Student: The target is an XkdX family protein from Fructobacillus. Its sequence is: MDKKYYWKNKRTDNEGKSIYLLKSPFGYISQDSIWQKFSDMSDSVTAFTEEEVIKWGYNPENYVKKEVEND

The binder is an antibody Fv, starting as: VH: QVQLVQSGAEVKKPGSSVKVSCKASGYTFTNDVVNWVRQAPGQGLEYLGIIIVNDDFTNYNEKFKGRVTITADKSTSTAYMELSSLRSEDTAVYYCARQEWASSVSEVTSLVWGQGTMVTVSS VL: DVVMTQSPLSLPVTLGQPASISCRSSQSHLNPRISTLLYWFQQRPGQSPRRLIYQVSNRDSGVPDRFSGSGSGTDFTLKISRVEAEDVGVYYCMQPHGFLWTFGQGTKLEIK

Computed backbone of the complex, before any changes:
């Protein structure tokens, strides 16, 4: 699978913030709580294939996949 | 070699704000990542937050959320950290530390530190 | 929140003797790739910090080979095989979690 998605955790954090998979500046996929709109962030930080998600030890079933914009 | 030059020392009153700058020269960052770290006198390093410059994405240490704002001006290769509602406990040396964003864990990127900016908060 | 705990916090050493500094992360992460993101910084008196060791055991450019790092999981160690006068300073372990860095408390190395 080479299609990329945004990966939103089905759960929110303790403050009700959305939790997403994001690319760390150290080159690994991390999970973080954000309030920001995805339109303010690069696809290289926010979008991953399912294979990448699995590689970094995340279970795809815990996430809602969101289609990446056409741009 | 790349050099990071920070703005000069500041003396501030409680309740005011300070804005520290960090300018890069000698290198053009492609995927600029700027970290801010402080050190109170005689104390350890404390992380404030980060900006990923190309994305204007920021994330802050929860301790400082609501008081810290990190920004950047890509055209001048300068990042800024602003801390508001200053208290005496905010007296510290403030450092910027910049690197290229790594595309994978196997990629090591250089990490460069500014010289530090002393901010003194006193009544 | 992740806590990085260093031991000892103060380390007086005789010149030419070895030194060892421990760092423990409060968070255990099952993905071994993330656990390898452990860094050591050196701060000499009056200077900015510098990266010394990246990813547990790799020396940064210009770092003498008397410095070595090791460890895995939550337990990491920085060793200096023979302490020299220029090694005086404070040593910090650091682990990134997401976008944020978490530092240990620092270990002050002094010549006694």
């Amino acid at each position: 699978m080479d299609k990329k998605y945004y990966w939103k955790n089905k759960r929110t954090d303790n403050e009700g913030k959305s939790i997403y998979l994001l690319k760390s500046p150290f080159g690994y996929i991390s999970q973080d709580s954000i309030w920001q709109k995805f339109s303010d962030m690069s696809d290289s930080v926010t979008a991953f294939t399912e294979e990448e998600v699995i590689k970094w030890g995340y279970n795809p079933e815990n996430y809602v996949k969101k289609e990446v914009e056409n741009d | 070699q790349v050099q990071l030059v920070q703005s000069g020392a500041e003396v501030k009153k409680p309740g005011s704000s300070v804005k520290v700058s960090c300018k890069a020269s000698g290198y053009t960052f492609t995927n600029d990542v700027v970290n801010w770290v402080r050190q109170a006198p005689g104390q350890g390093l404390e992380y404030l937050g980060i900006i990923i410059v190309n994305d204007d994405f920021t994330n802050y240490n929860e301790k400082f959320k609501g008081r810290v704002t990190i920004t950047a001006d890509k055209s001048t290769s300068t990042a800024y950290m602003e801390l508001s509602s200053l208290r005496s406990e905010d007296t510290a040396v403030y450092y910027c530390a910049r690197q290229e964003w790594a595309s994978s864990v196997s990629e090591v990127t250089s990490l460069v530190w500014g010289q530090g900016t002393m901010v003194t908060v006193s009544s | 929140d992740v806590v990085m705990t260093q031991s000892p916090l103060s380390l007086p050493v005789t010149l030419g003797q070895p030194a060892s500094i421990s760092c423990r992360s409060s968070q255990s992460h099952l993905n071994p790739r993330i656990s390898t993101l452990l860094y050591w910084f050196q701060q000499r008196p009056g200077q900015s910090p510098r990266r010394l060791i990246y990813q547990v055991s790799n020396r940064d450019s210009g770092v003498p080979d008397r410095f070595s790092g090791s460890g895995s999981g939550t337990d990491f160690t920085l060793k200096i095989s023979r302490v020299e006068a220029e090694d005086v300073g404070v040593y910090y372990c650091m682990q990134p979690h997401g976008f944020l860095w978490t530092f240990g408390q620092g270990t002050k190395l002094e010549i006694k």

Where does it sit?

Tutor: Over the target's Pro25–Phe26 loop and the flanking strands, which carry Lys23 and Tyr28. VH also reaches target Met41 and Ser42, while both chains meet the target's helical Trp56. Numbering runs sequentially along each chain rather than by an antibody scheme. All structures and binding outcomes here are computed predictions, not measurements.

Student: VL Arg33 rests against target Trp56, and VL Ile34 against target Tyr28. Do VL R33E and I34A leave binding intact?

Tutor: Yes, and they're predicted to improve it. Glu33 still meets Trp56, Ala34 only grazes Tyr28 and Trp56, and VH Lys65 gains a salt bridge with target Glu15. An acid may suit the nearby target Lys55 better than arginine does, though neither swap is tested alone. This candidate becomes the parent for further swaps.

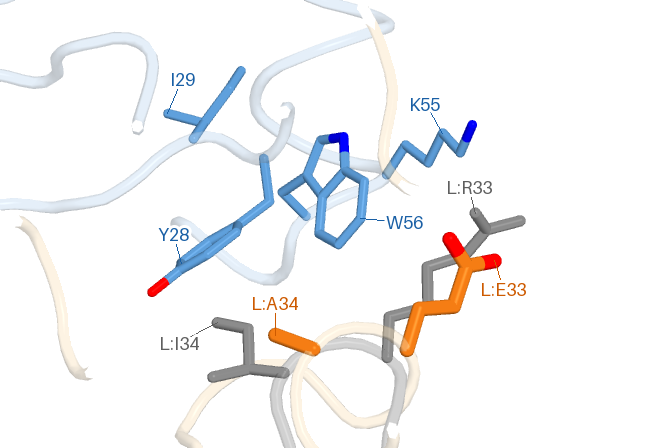
VL R33E and I34A near target Tyr28, Lys55 and Trp56, with old side chains gray, new ones orange and target residues blue. Each close-up shows one of several predicted models, with close polar atoms joined by dashes; only those that persist from model to model count as bonds in the text.

Student: VL Gly98 hydrogen-bonds through its backbone to target Tyr28, and VL Phe99 covers target Leu22 through Pro25, plus Asp32. Is binding better after VL G98I and F99Q, or not?

Tutor: Not. It's predicted to be far worse, and the parent stays. No reliable pose emerges. Crowding at the glycine or loss of the broad aromatic contact could be responsible.

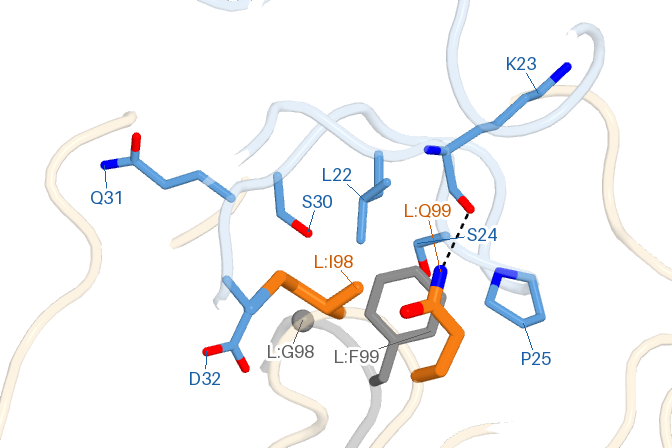
VL G98I and F99Q beside target Leu22 through Pro25 and Ser30 through Asp32.

Student: VH Asp56 just brushes target Gln36, while VH Phe57 lies against target Leu22, Ile34 and Met41. What do VH D56L and F57P do to affinity?

Tutor: Nothing meaningful; predicted affinity holds steady. The Leu56 backbone bonds to Gln36, and Pro57 touches Gln36 and Met41. These contacts may offset the losses, which include a hydrogen bond from VH Asp55 to target Ser42. Neither swap is kept.

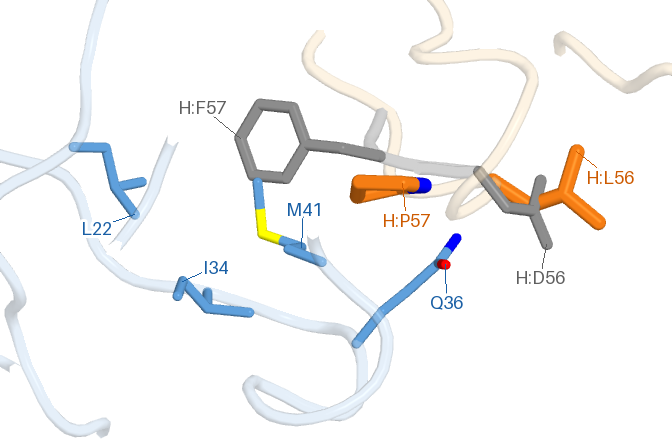
VH D56L and F57P with target Leu22, Ile34, Gln36 and Met41.

Student: Consider VH A102P. The alanine touches target Phe26 and shares a backbone-to-backbone hydrogen bond with target Pro25. Does the swap raise, lower, or preserve binding?

Tutor: It lowers predicted binding sharply, leaving no trustworthy pose, so alanine stays. Proline has no amide hydrogen to donate and restricts the backbone, which probably disrupts that pairing.

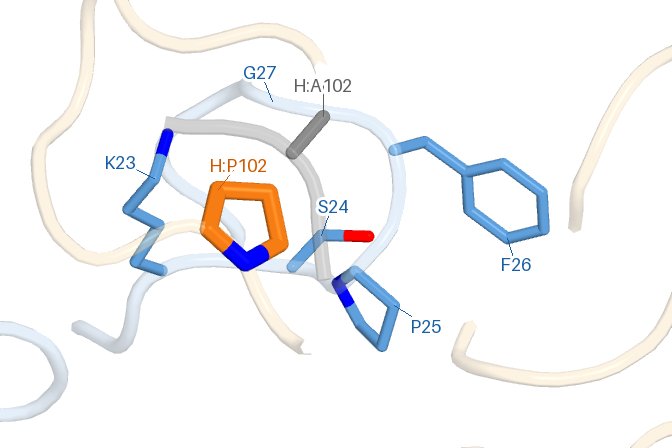
VH A102P beside target Lys23 through Gly27.

Student: The backbone of VH Ser103 bonds to target Lys23, and VL Tyr39 leans on target Phe26. Do VH S103R and VL Y39D leave binding intact?

Tutor: No, they impair modelled binding and are dropped. Arg103 keeps the backbone bond, but Asp39 has no stable contact, and VH Tyr60 leaves target Trp35. Replacing an aromatic neighbour of Phe26 with a charge is plausibly costly, though the arginine may contribute.

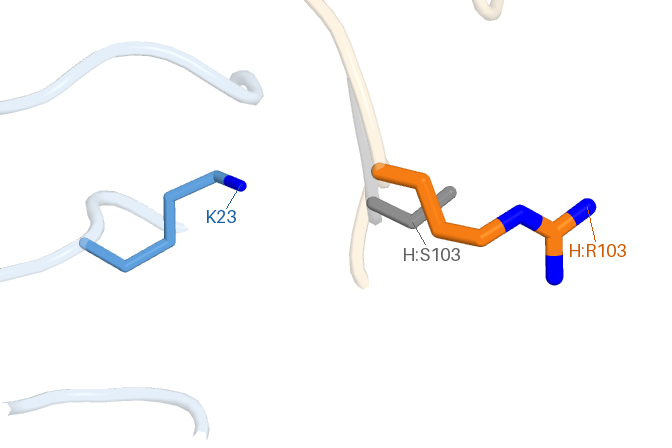
VH S103R beside target Lys23.

Student: VH Asp56 has only that glancing contact with target Gln36. Is binding better after VH D56E, or not?

Tutor: Not better; the prediction is about unchanged. Glu56 also only skims Gln36, so its extra length probably matters little. Some contacts rearrange, with VH Thr58 now bonding to Gln36, but the parent stays.

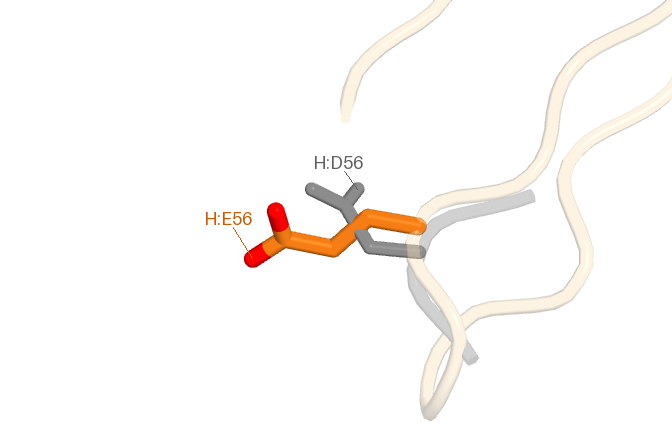
VH D56E, with no target residue close enough to draw.

Student: VH Asp32 has no stable target contact, whereas VH Asp55 hydrogen-bonds to the backbone and side chain of target Ser42. What do VH D32N and D55L do to affinity?

Tutor: They lower predicted affinity, so neither is kept. Asn32 still finds no steady partner, and Leu55 lies against target Lys37 and Met41. Leucine's side chain cannot hydrogen-bond to Ser42, a likely cost, although both swaps and several shifted contacts are involved.

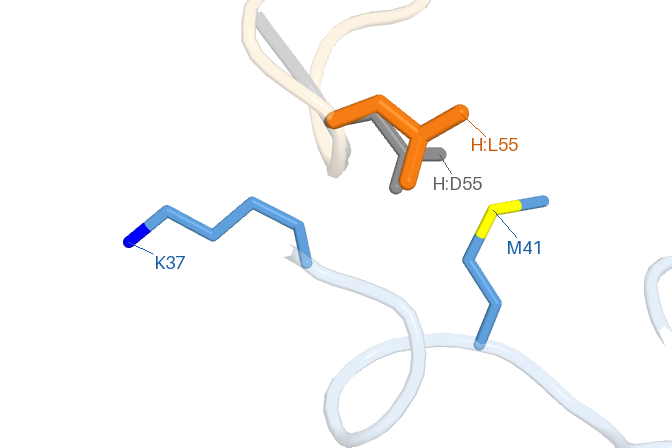
VH D55L near target Lys37 and Met41, with the old binder overlaid on the new pose.

Student: Consider VH V105F with VL W101V. The valine touches target Tyr28 and Trp56, and the tryptophan touches target Phe26. Does the pair raise, lower, or preserve binding?

Tutor: It lowers computed binding, and the parent stays. The binder sits differently, with VH Phe105 on Trp56 and VL Val101 on target Pro25 and Phe26. Adding bulk in one place and removing it in another may spoil the fit around these rings.

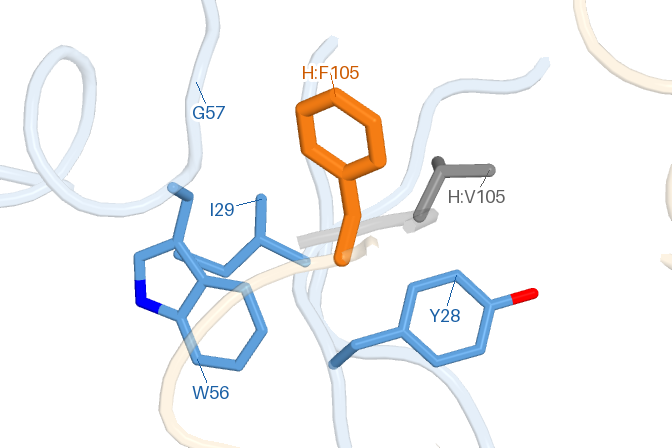
VH V105F near target Tyr28 and Trp56, with the old binder overlaid on the new pose.

Student: Back to VH Ser103 and its backbone bond to target Lys23. Does VH S103Y leave binding intact?

Tutor: No, it's predicted to impair binding. The bond survives, so the contacts don't explain the loss. Both the arginine and tyrosine candidates fare worse, which suggests a small residue suits this position. Serine stays.

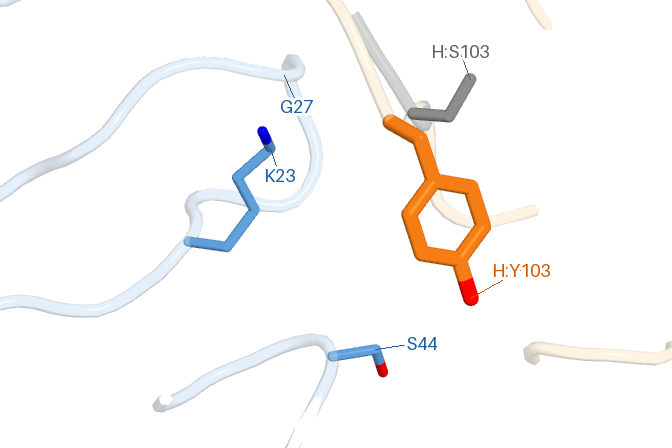
VH S103Y with target Lys23, Gly27 and Ser44.

Student: VH Asp55 bonds to target Ser42, and VH Phe57 contacts target Leu22, Ile34 and Met41. Is binding better after VH D55S and F57Y, or not?

Tutor: Not. It's much worse in the prediction, and the pair is dropped. The binder can't be placed with confidence. Short, uncharged serine may fail to hold Ser42, but this candidate can't separate the two swaps.

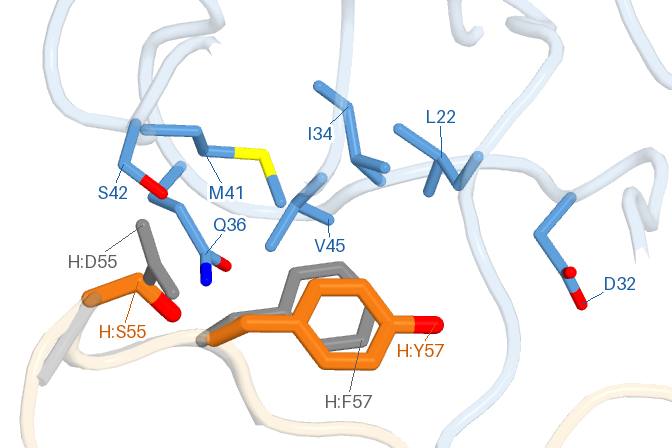
VH D55S and F57Y overlaid on the parent's pose, near target Leu22, Asp32, Met41 and Ser42.

Student: What does VH D55G alone, at that same contact with target Ser42, do to affinity?

Tutor: It lowers expected affinity, so the parent stands. Gly55 makes no lasting contact, and VH Phe57 loses target Met41. The acid's hydrogen bonds probably help seat this loop, and glycine may also loosen it.

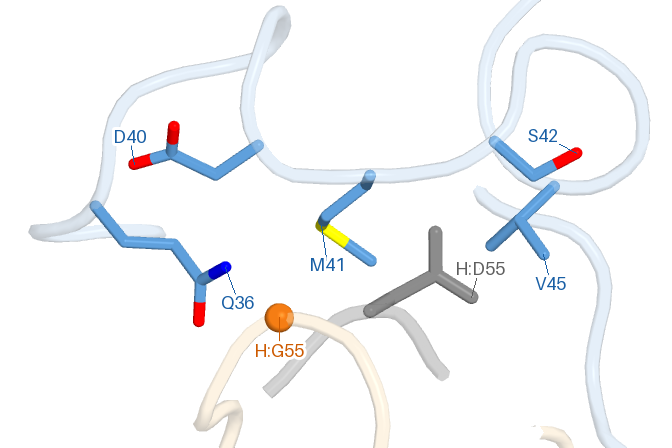
VH D55G with target Met41, Ser42 and Val45.

Student: Consider VL G98R, where the glycine backbone bonds to target Tyr28. Does it raise, lower, or preserve binding?

Tutor: It lowers predicted binding greatly, with no dependable pose. Together with the isoleucine candidate, this suggests there is little room for a side chain, or that the loop needs a backbone shape easiest for glycine. Glycine stays.

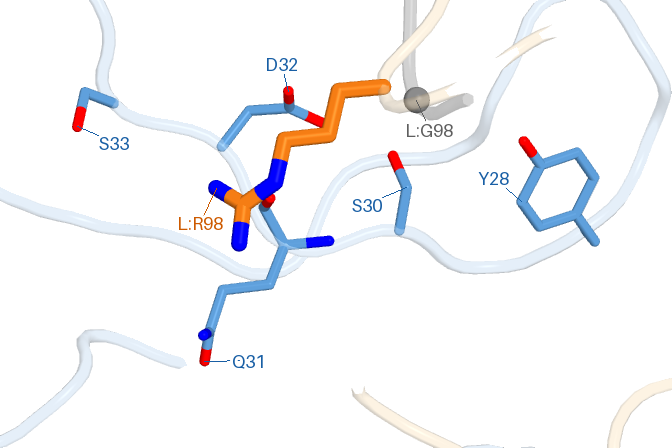
VL G98R overlaid on the parent's pose, near target Tyr28 and Ser30 through Ser33.

Student: VH Phe57 sits against target Leu22, Ile34 and Met41. Does VH F57Y alone leave binding intact?

Tutor: Yes, and it improves modelled binding. Tyr57 keeps Leu22 and Met41, gives up Ile34 and hydrogen-bonds to target Asp32, while VH Ile52 gains contact with target Pro25. The hydroxyl likely adds a polar anchor to the ring's packing. That points to D55S, alone or in combination, as the earlier pair's problem. This candidate is the new parent.

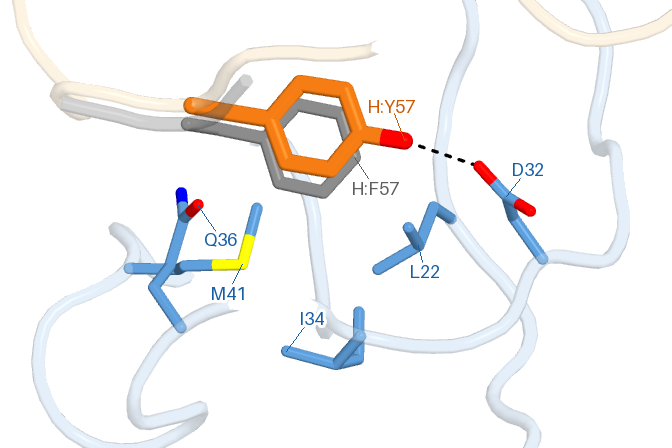
VH F57Y with target Leu22, Asp32, Ile34 and Met41.

Student: VH Trp101 spans target Lys23 through Pro25, Ser44 and Val45. VL Pro96 touches target Phe26, and its backbone bonds to target Tyr28. Is binding better after VH W101F and VL P96W, or not?

Tutor: Not. It's predicted to be worse, so the parent stays. The pose shifts: Phe101 meets target Lys23 and Gly27 through Ile29, while Trp96 meets target Ser24 through Phe26 and Ser30. VH Asp55 loses a bond to target Ser42. The bulky new tryptophan may displace the binder, though its effect isn't isolated.

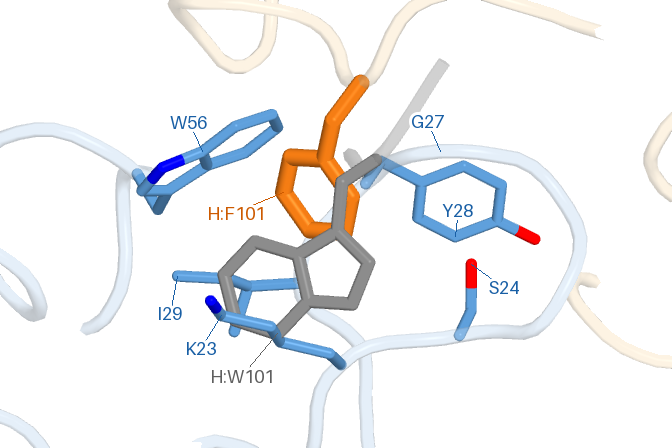
VH W101F near target Lys23, Gly27, Tyr28 and Ile29, with the old binder overlaid on the new pose.

Student: VH Ala102 pairs with the backbone of target Pro25 and touches Phe26. VL Asn31 bonds to the backbone of target Lys55 and touches Trp56. What do VH A102V and VL N31G do to affinity?

Tutor: They lower predicted affinity steeply and aren't kept. With no convincing pose, the cause is uncertain. Branched valine may crowd the backbone pairing, and glycine lacks the side chain that reaches the target helix.

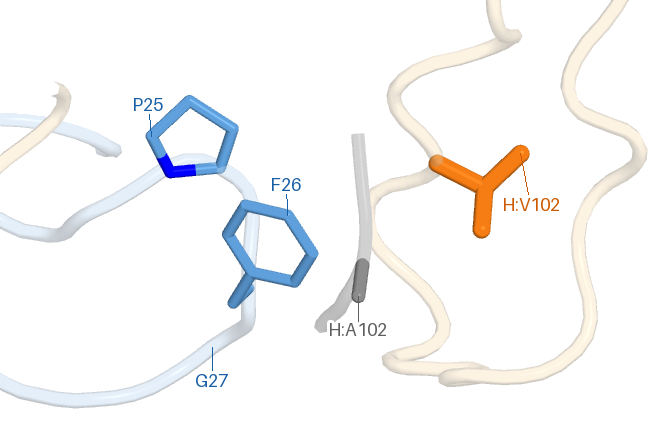
VH A102V overlaid on the parent's pose, beside target Pro25, Phe26 and Gly27.

Student: Consider VH D55E with VH W101F. Asp55 bonds to target Ser42 and touches Val45, and Trp101 covers target Lys23 through Pro25, Ser44 and Val45. Does the pair raise, lower, or preserve binding?

Tutor: It raises predicted binding substantially, and both swaps are kept. Glu55 retains the hydrogen bonds and the Val45 contact, and now also nestles against Ser42. Phe101 keeps the tryptophan's partners except Ser44. A longer acid and a smaller ring may fit together better around Val45, but neither earns the credit alone, and such modest contact changes don't fully explain the gain.

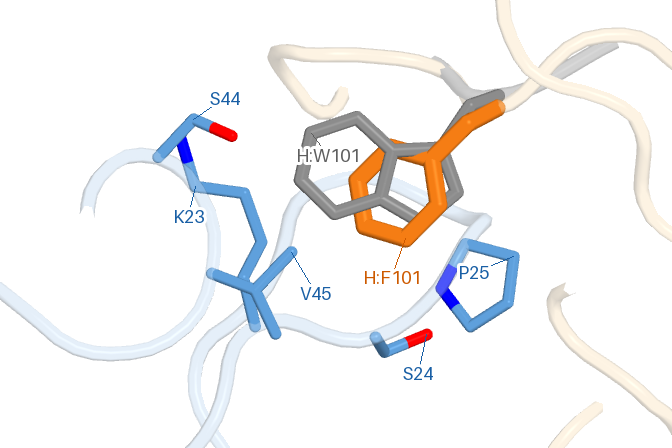
VH W101F with target Lys23, Ser24, Pro25, Ser44 and Val45.

Student: Which candidate is best overall?

Tutor: That one, predicted to bind far better than the start, with a confidently modelled interface. It carries VL R33E and I34A, plus VH D55E, F57Y and W101F. Its sequence is: VH: QVQLVQSGAEVKKPGSSVKVSCKASGYTFTNDVVNWVRQAPGQGLEYLGIIIVNEDYTNYNEKFKGRVTITADKSTSTAYMELSSLRSEDTAVYYCARQEFASSVSEVTSLVWGQGTMVTVSS VL: DVVMTQSPLSLPVTLGQPASISCRSSQSHLNPEASTLLYWFQQRPGQSPRRLIYQVSNRDSGVPDRFSGSGSGTDFTLKISRVEAEDVGVYYCMQPHGFLWTFGQGTKLEIK

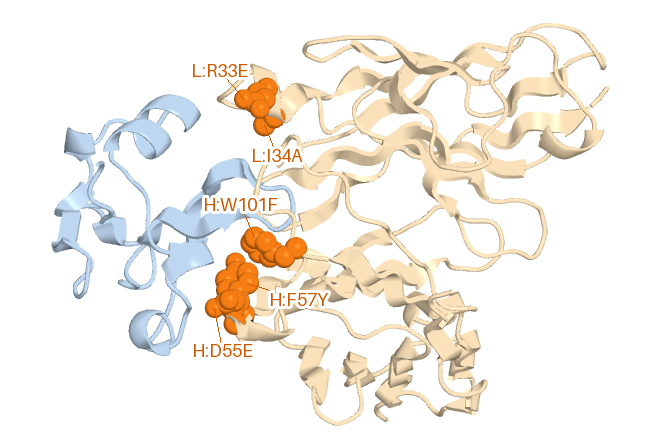
The final complex, with the target pale blue, the binder pale orange and side chains that differ from the start as orange spheres.

Student: So what does this target want from a binder?

Tutor: The predictions favor rings around its Pro25–Phe26 loop and adjoining strands. VH Phe101 and VL Phe99 lie along the strands, and VL Tyr39, Pro96 and Trp101 surround target Phe26. They also favor small residues where the binder's backbone makes the hydrogen bonds: VH Ala102, VH Ser103 and VL Gly98.

Around that core, they favor an acid at VH 55 for target Ser42 and tyrosine at VH 57 for target Asp32 and Met41. In the best candidate, VL Asn31 and Glu33 hold target Lys55 and Trp56, with Glu33 forming a salt bridge to the lysine. VH 56 appears more tolerant.

They argue against bulk at the small positions, proline at VH 102 and losing the acid at VH 55. Less certainly, since those swaps come in pairs, they also argue against disturbing the VL rings around target Phe26.